# Fitting a minibinder to a cytidine deaminase

The surface to be covered combines an N-terminal loop, the helix after it, and loops, strand and helix from later in the chain. It belongs to a cytidine deaminase from the Microgenomates group.

Target sequence: MERYSDRIWTPSEADLLAEYKFIKSEVKELGKDVIDALVSCSVSYRRRAYTPYSHYNVGASLLTTDGQIFGGCNSESVAYSPTNHAEGSAIAAANSEGASIPNRKFIRAVAVCAKGNSGPCGECLQRIVEHTDNCLIIVADTEGEVVRITSLKAIFPYNFNPSHLGK

Starting binder, a helical protein of 85 residues: DEKFELLFMVIDRDMTILQILAEQMEKKGLKEEAREARELVERAAEEIQRKAKGEVSEELRRKAEELMEELERRIEIAAEILQNQ

Here is the predicted structure of the unmutated complex.
Amino acid sequence: MERYSDRIWTPSEADLLAEYKFIKSEVKELGKDVIDALVSCSVSYRRRAYTPYSHYNVGASLLTTDGQIFGGCNSESVAYSPTNHAEGSAIAAANSEGASIPNRKFIRAVAVCAKGNSGPCGECLQRIVEHTDNCLIIVADTEGEVVRITSLKAIFPYNFNPSHLGK
Amino acid sequence: DEKFELLFMVIDRDMTILQILAEQMEKKGLKEEAREARELVERAAEEIQRKAKGEVSEELRRKAEELMEELERRIEIAAEILQNQ
């Protein structure tokens, strides 16, 4: 049986050590005030979530490479329609303000706030990877405390791309 | 110290992979398998939160090592289930 790691690239322990150094450097460069602003934004947007069916409220924020912050929250539908995720809503808000026009790689950091502290889902990670080569991923609890800071490359096995499917 | 941090970065990676596999299993109607995977993800997130609150102990390290092994075992099971669909 072929192992999962043999079919899809995932970061090794050596890759994670490199990402650990990247994360420490990026946290230092952004500074506490920026990280706190991202977390506060995600907490604030979580309170606006429309989740009458699941009661699972998620807030997200992103920092652009030119220093702007955009937020979003999840929005559910009882109709059989796609539920909007918080991260996707934040990206859509940034794109609606034209963020991708001068630079399609505009995401520098993403913060997510949800009960359970699980971080971005796979669909949201795919949306994030569309707009960055790497970024911080900040996970906060519902009280606004940072649970962990990681990076997109550390957690997302994204050597997968549509060309691997044979087109 | 860095080894302790690396241990939790591995857990975070594996938790993320398992969450992605759970989402795929859910989309294929494998609800019980997806639920089992998500329960382990939730346990992993709880252990990460304990670490974030400053808990550093030999017991937490041992629980984290066991959790890492459990996550990787569950990932292989989930991947095999999806491959056979």

All structures and effects on binding here are computed estimates, not measurements. Each step mutates the parent sequence, meaning the best binder so far. Residues are the binder's unless marked as the target's.

## Step 1: L6M+R13A+I17Y+Q49E

Problem. On helix 1, Leu6 touches target Leu16 and Leu17, Arg13 hydrogen-bonds to target Pro11, and Ile17 meets target Tyr4, Thr10 and Pro157. On helix 2, Gln49 hydrogen-bonds to target Asn117. Is the variant predicted to bind more tightly or loosely?

Solution. Far more loosely. No reliable pose emerges, so the cause cannot be traced.

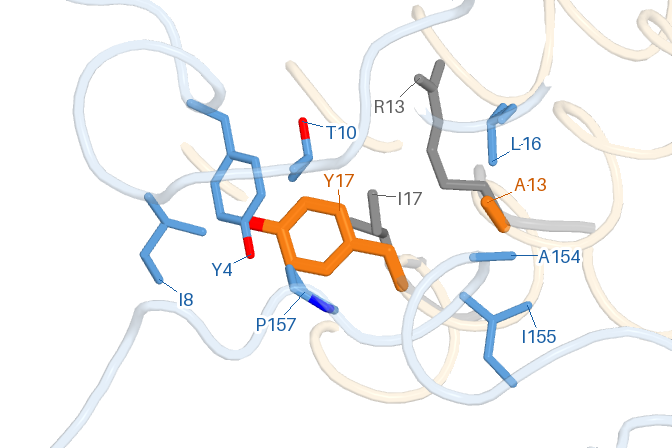
I17Y and R13A overlaid on the parent's pose, with old side chains gray, new ones orange, and target residues including Tyr4, Thr10 and Pro157 blue. Only one of the repeated predictions is pictured each time, with dashes for its possible hydrogen bonds; the text follows the consensus of the predictions, so the two can differ.

## Step 2: I17Q

Problem. Ile17 alone changes, giving up its nonpolar side chain beside target Tyr4, Thr10 and Pro157. Is I17Q likely to strengthen binding?

Solution. Yes, likely, and it is kept. The binder shifts, and Gln17 hydrogen-bonds to the backbone of target Arg7. An amide probably suits this loop because it can pair with exposed peptide groups.

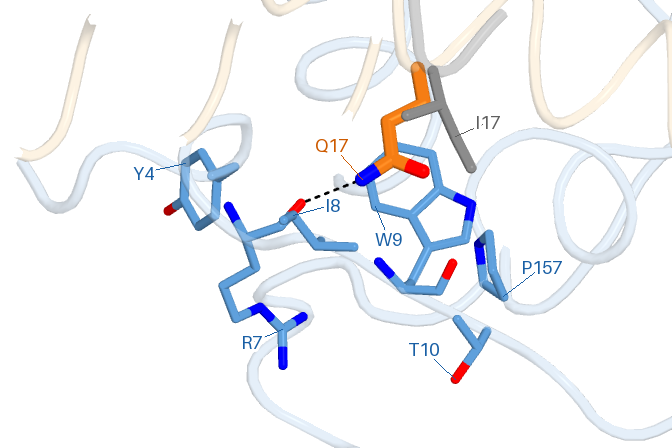
I17Q beside target Tyr4, Arg7 and Trp9.

## Step 3: L6W+M9E+R13F+Q17M

Problem. Leu6 contacts target Leu16 and Leu17; Met9, target Glu19 and Tyr20; Arg13, target Trp9, Pro11 and Ile155; and Gln17, target Arg7. Is the variant predicted to bind worse than the parent sequence?

Solution. Yes, far worse, with no dependable placement. Methionine cannot replace Gln17's hydrogen bond, but any of the mutations could be responsible.

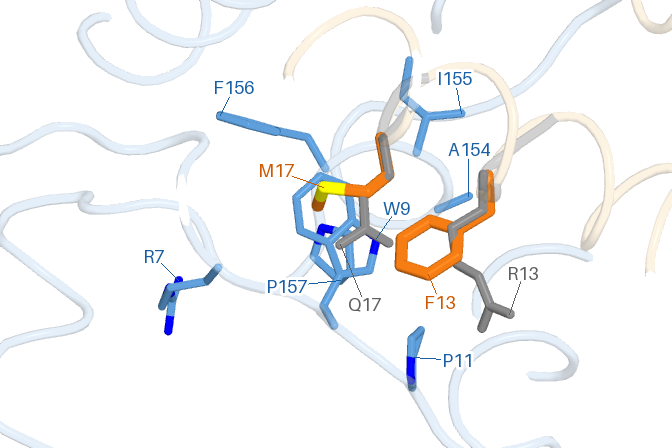
R13F and Q17M overlaid on the parent's pose, near target Arg7, Trp9 and Pro11.

## Step 4: D14Y+Q24E

Problem. Asp14 and Gln24, on helix 1, make no lasting target contact. Label the variant a predicted binding gain, loss or neutral.

Solution. Gain, and both mutations carry forward. Tyr14 lies against target Ile8, Thr10 and Pro11 and hydrogen-bonds to that threonine, while Glu24 only grazes target Pro162. Covering the loop with a ring may help, though neither mutation is tested alone.

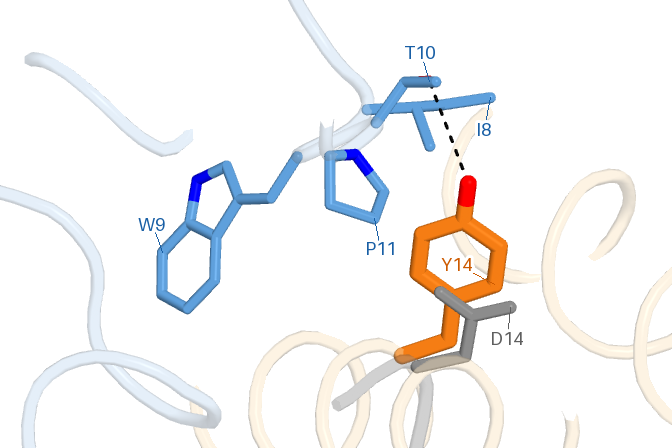
D14Y beside target Ile8, Thr10 and Pro11.

## Step 5: I20L+L82F

Problem. Ile20, on helix 1, rests against target Trp9, Gly122 and Phe156. Leu82, on helix 3, has no steady partner. Is modelled binding tighter or looser?

Solution. Looser. Leu20 exchanges target Trp9 for target Phe160, Phe82 reaches target Leu165, and Tyr14 loses target Ile8 and Thr10. The new contacts may not repay those lost along the loop.

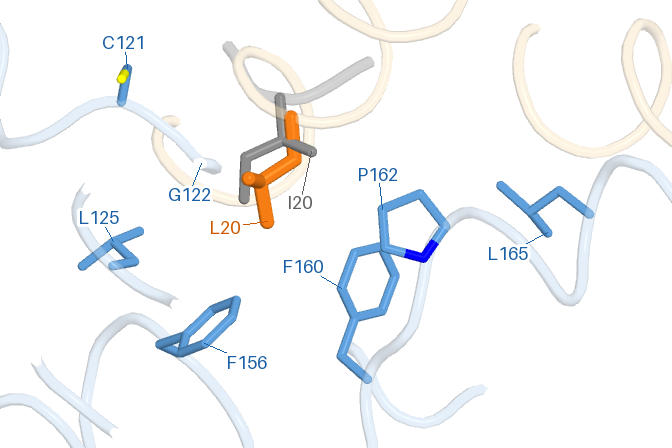
I20L among target Gly122, Phe156 and Phe160.

## Step 6: V10A+I11V+Q49A+A79M

Problem. Val10 touches target Leu16, Ile11 has no steady contact, Gln49 hydrogen-bonds to target Asn117, and Ala79, on helix 3, meets target Arg7. Are these mutations likely to strengthen binding?

Solution. Yes, likely, and all join the parent sequence. Ala10 meets target Pro11, Ala49 meets target Val147, and Met79 spans target Ser5, Arg7 and Ile8, while Val11 stays unengaged. Added nonpolar packing plausibly helps, but no single mutation can take credit.

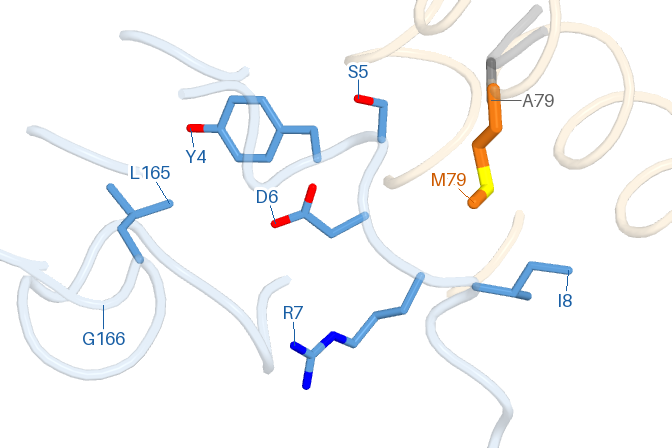
A79M beside target Ser5, Arg7 and Ile8.

## Step 7: Y14E+K28L

Problem. Tyr14 covers target Ile8, Thr10 and Pro11, whereas Lys28 makes no lasting contact. Is the variant expected to bind worse?

Solution. Yes, worse. Neither new residue engages the target, and Gln17 loses its bond to target Arg7. Removing the ring from the loop is the likelier cause.

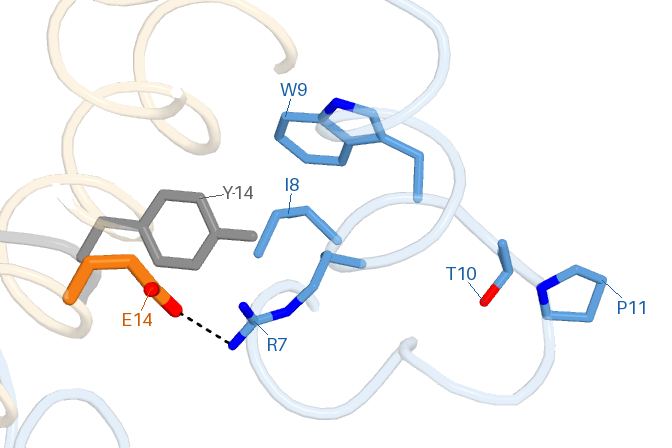
Y14E near target Ile8, Thr10 and Pro11.

## Step 8: Q17I+A45S

Problem. Gln17 now hydrogen-bonds to the backbone of target Tyr4, Arg7 and Trp9. Ala45, on helix 2, brushes target Asn117. Label the predicted effect on binding gain, loss or neutral.

Solution. Loss. Ile17 touches target Trp9 and Phe160, but its side chain cannot hydrogen-bond, and Ser45 remains peripheral. Together with step 2, this points to the amide's value.

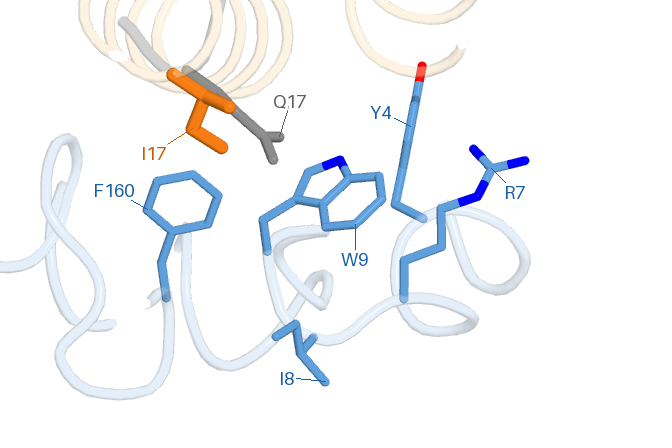
Q17I among target Tyr4, Arg7, Trp9 and Phe160.

## Step 9: E2D+A52V

Problem. Glu2, early in helix 1, contacts target Leu17 and Tyr20. Ala52, on helix 2, contacts target Val147. Is predicted binding tighter or looser?

Solution. Neither; computed affinity roughly matches the parent sequence, which stays. The shorter Asp2 hardly reaches its partners, while Val52 adds target Val146. The effects may be small or may cancel.

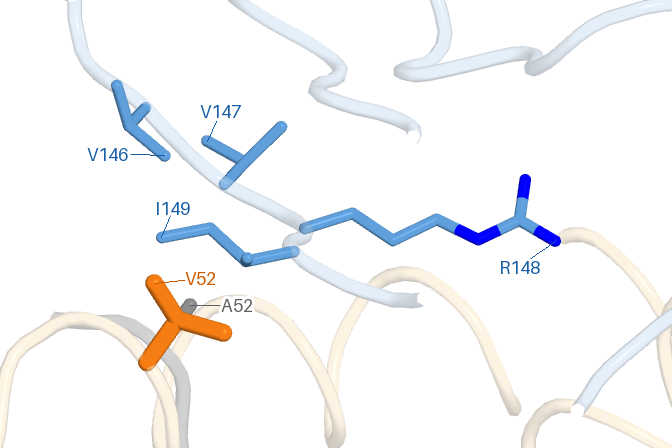
A52V beside target Val146 and Val147.

## Step 10: L6H+A52L

Problem. Leu6 sits against target Leu16, Leu17 and Tyr20, and Ala52 against target Val147. Is this pair likely to strengthen binding?

Solution. No, it probably weakens it greatly, and no trustworthy pose results. Polar histidine may suit the greasy patch poorly, though crowding by Leu52 is also possible.

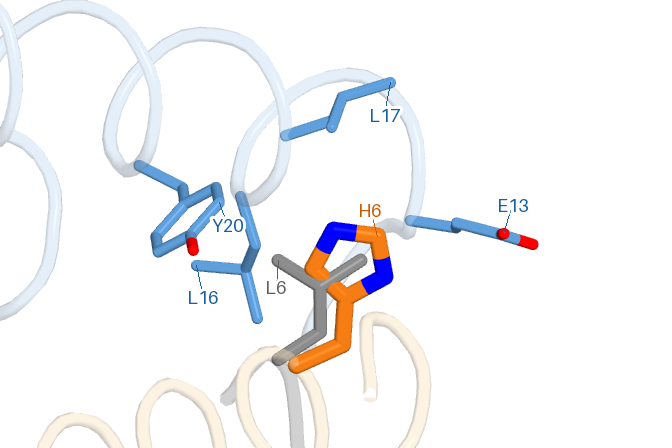
L6H overlaid on the parent's pose, near target Leu16, Leu17 and Tyr20.

## Step 11: Q17F+A49Y

Problem. Gln17 bonds to the target's N-terminal loop backbone, and Ala49 touches target Val147. With both made aromatic, is predicted binding worse?

Solution. Yes, worse. The binder moves, with Phe17 against target Trp9 and Phe160, and Tyr49 against target Asn117 and Val147. This packing apparently fails to replace the lost hydrogen bonds.

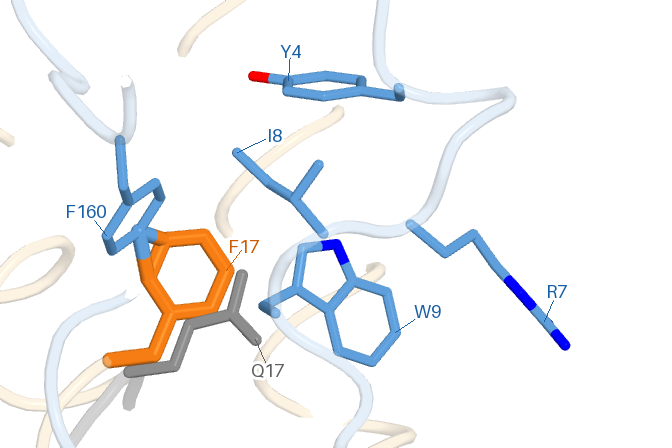
Q17F near target Arg7, Trp9 and Phe160.

## Step 12: Q17F+A52W

Problem. The same replacement of the loop-bonding Gln17 comes with tryptophan for Ala52, which touches target Val147. Label the modelled binding change gain, loss or neutral.

Solution. Loss. In a shifted pose, Phe17 meets target Ile8, Trp9 and Phe160, and Trp52 spreads from target Val146 to Ile149. The missing amide is again a plausible cause, despite broader contact elsewhere.

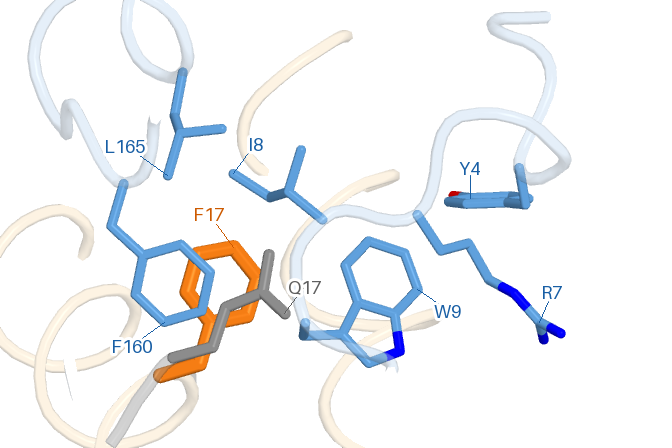
Q17F among target Ile8, Trp9 and Phe160.

## Step 13: E23A+A49D

Problem. Glu23, on helix 1, touches target Cys121 and hydrogen-bonds to the backbone of target Gly122. Ala49 rests on target Val147. Is binding expected to be tighter or looser?

Solution. Far looser. Ala23 loses contact, and Asp49 only skims target Asn117 and Val147. Both the lost hydrogen bond and a charge beside valine could contribute.

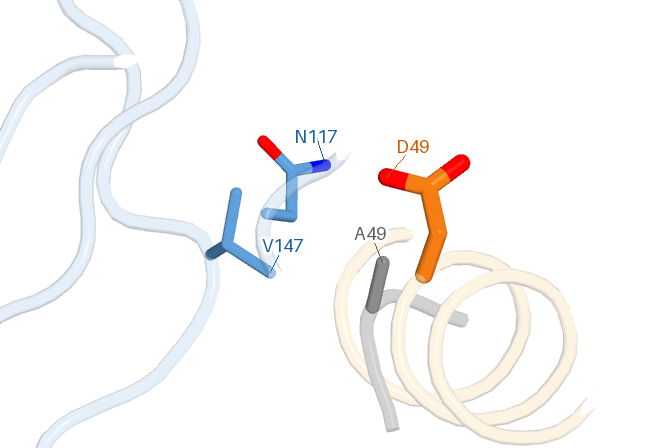
A49D beside target Asn117 and Val147.

## Step 14: L6Q+E23L

Problem. Leu6 lies on target Leu16, Leu17 and Tyr20, while Glu23 bonds to target Gly122. Are these mutations likely to strengthen binding?

Solution. No, they probably weaken it severely, leaving the binder's placement uncertain. Each seems mismatched: glutamine brings polarity to a hydrophobic patch, and leucine removes a hydrogen-bond acceptor.

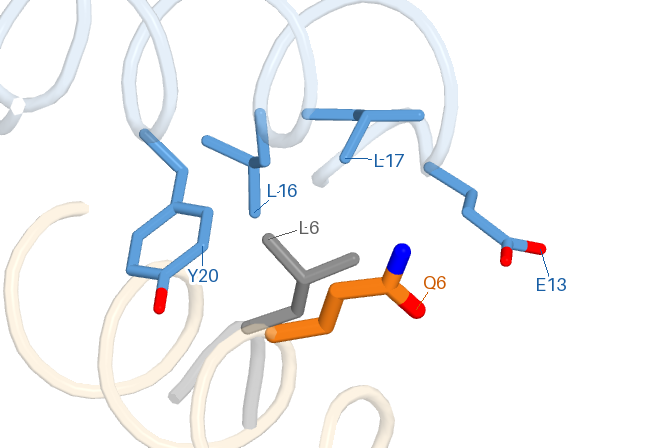
L6Q overlaid on the parent's pose, beside target Leu16, Leu17 and Tyr20.

## Step 15: Y14L+K28R+M79I+Q83M

Problem. Tyr14 covers target Ile8, Thr10 and Pro11, and Met79 covers target Ser5, Arg7 and Ile8. Gln83 grazes target Ser5, and Lys28 lacks a steady partner. Is the variant predicted to bind worse?

Solution. Yes, worse. The binder shifts: Arg28 bonds to backbone near the target's C-terminus, Ile79 and Met83 meet target Tyr4 and Leu165, and Leu14 scarcely reaches the N-terminal loop. As in step 7, losing the tyrosine may matter.

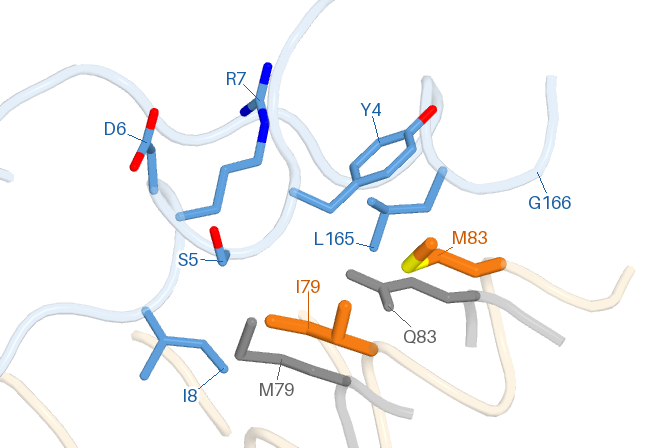
M79I and Q83M near target Tyr4, Ser5 and Leu165.

## What this target wants

The best design comes from step 6 and carries V10A+I11V+D14Y+I17Q+Q24E+Q49A+A79M. It is predicted to bind far better than the start, with a confidently modelled interface.

Final sequence: DEKFELLFMAVDRYMTQLQILAEEMEKKGLKEEAREARELVERAAEEIARKAKGEVSEELRRKAEELMEELERRIEIAMEILQNQ

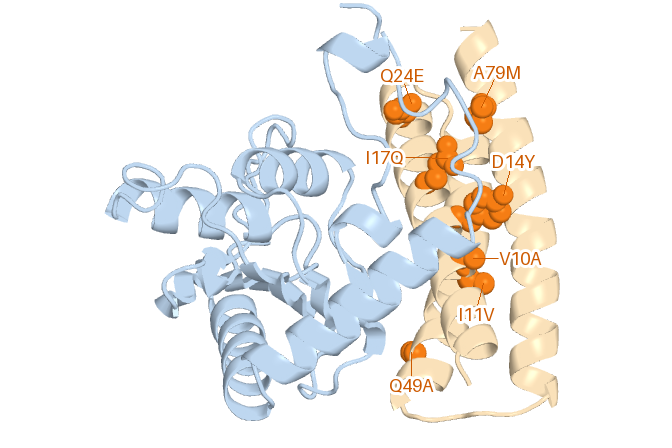
The final complex, with the target pale blue, the binder pale orange, and side chains that differ from the start as orange spheres.

The predictions favor an interface carried by helix 1. The clearest preference is glutamine at position 17, whose amide bonds to the backbone of the target's N-terminal loop. Evidence from combined mutations also favors leucine at 6 against the target's hydrophobic helix face, tyrosine at 14 over the loop, isoleucine at 20, and glutamate at 23 for the backbone of target Gly122.

Arg13 bonds to the backbone of target Lys153 and Ala154, and Asp12, never varied, forms a salt bridge with target Arg148. Alanines at 49 and 52 rest on target Val147, and Met79 adds cover over the loop.

The predictions argue against hydrophobic replacements at 17 or 23, polar ones at 6, and removing the ring at 14. They also caution against judging by new contacts alone, since variants that gain packing elsewhere while giving up contacts on the N-terminal loop repeatedly fare worse.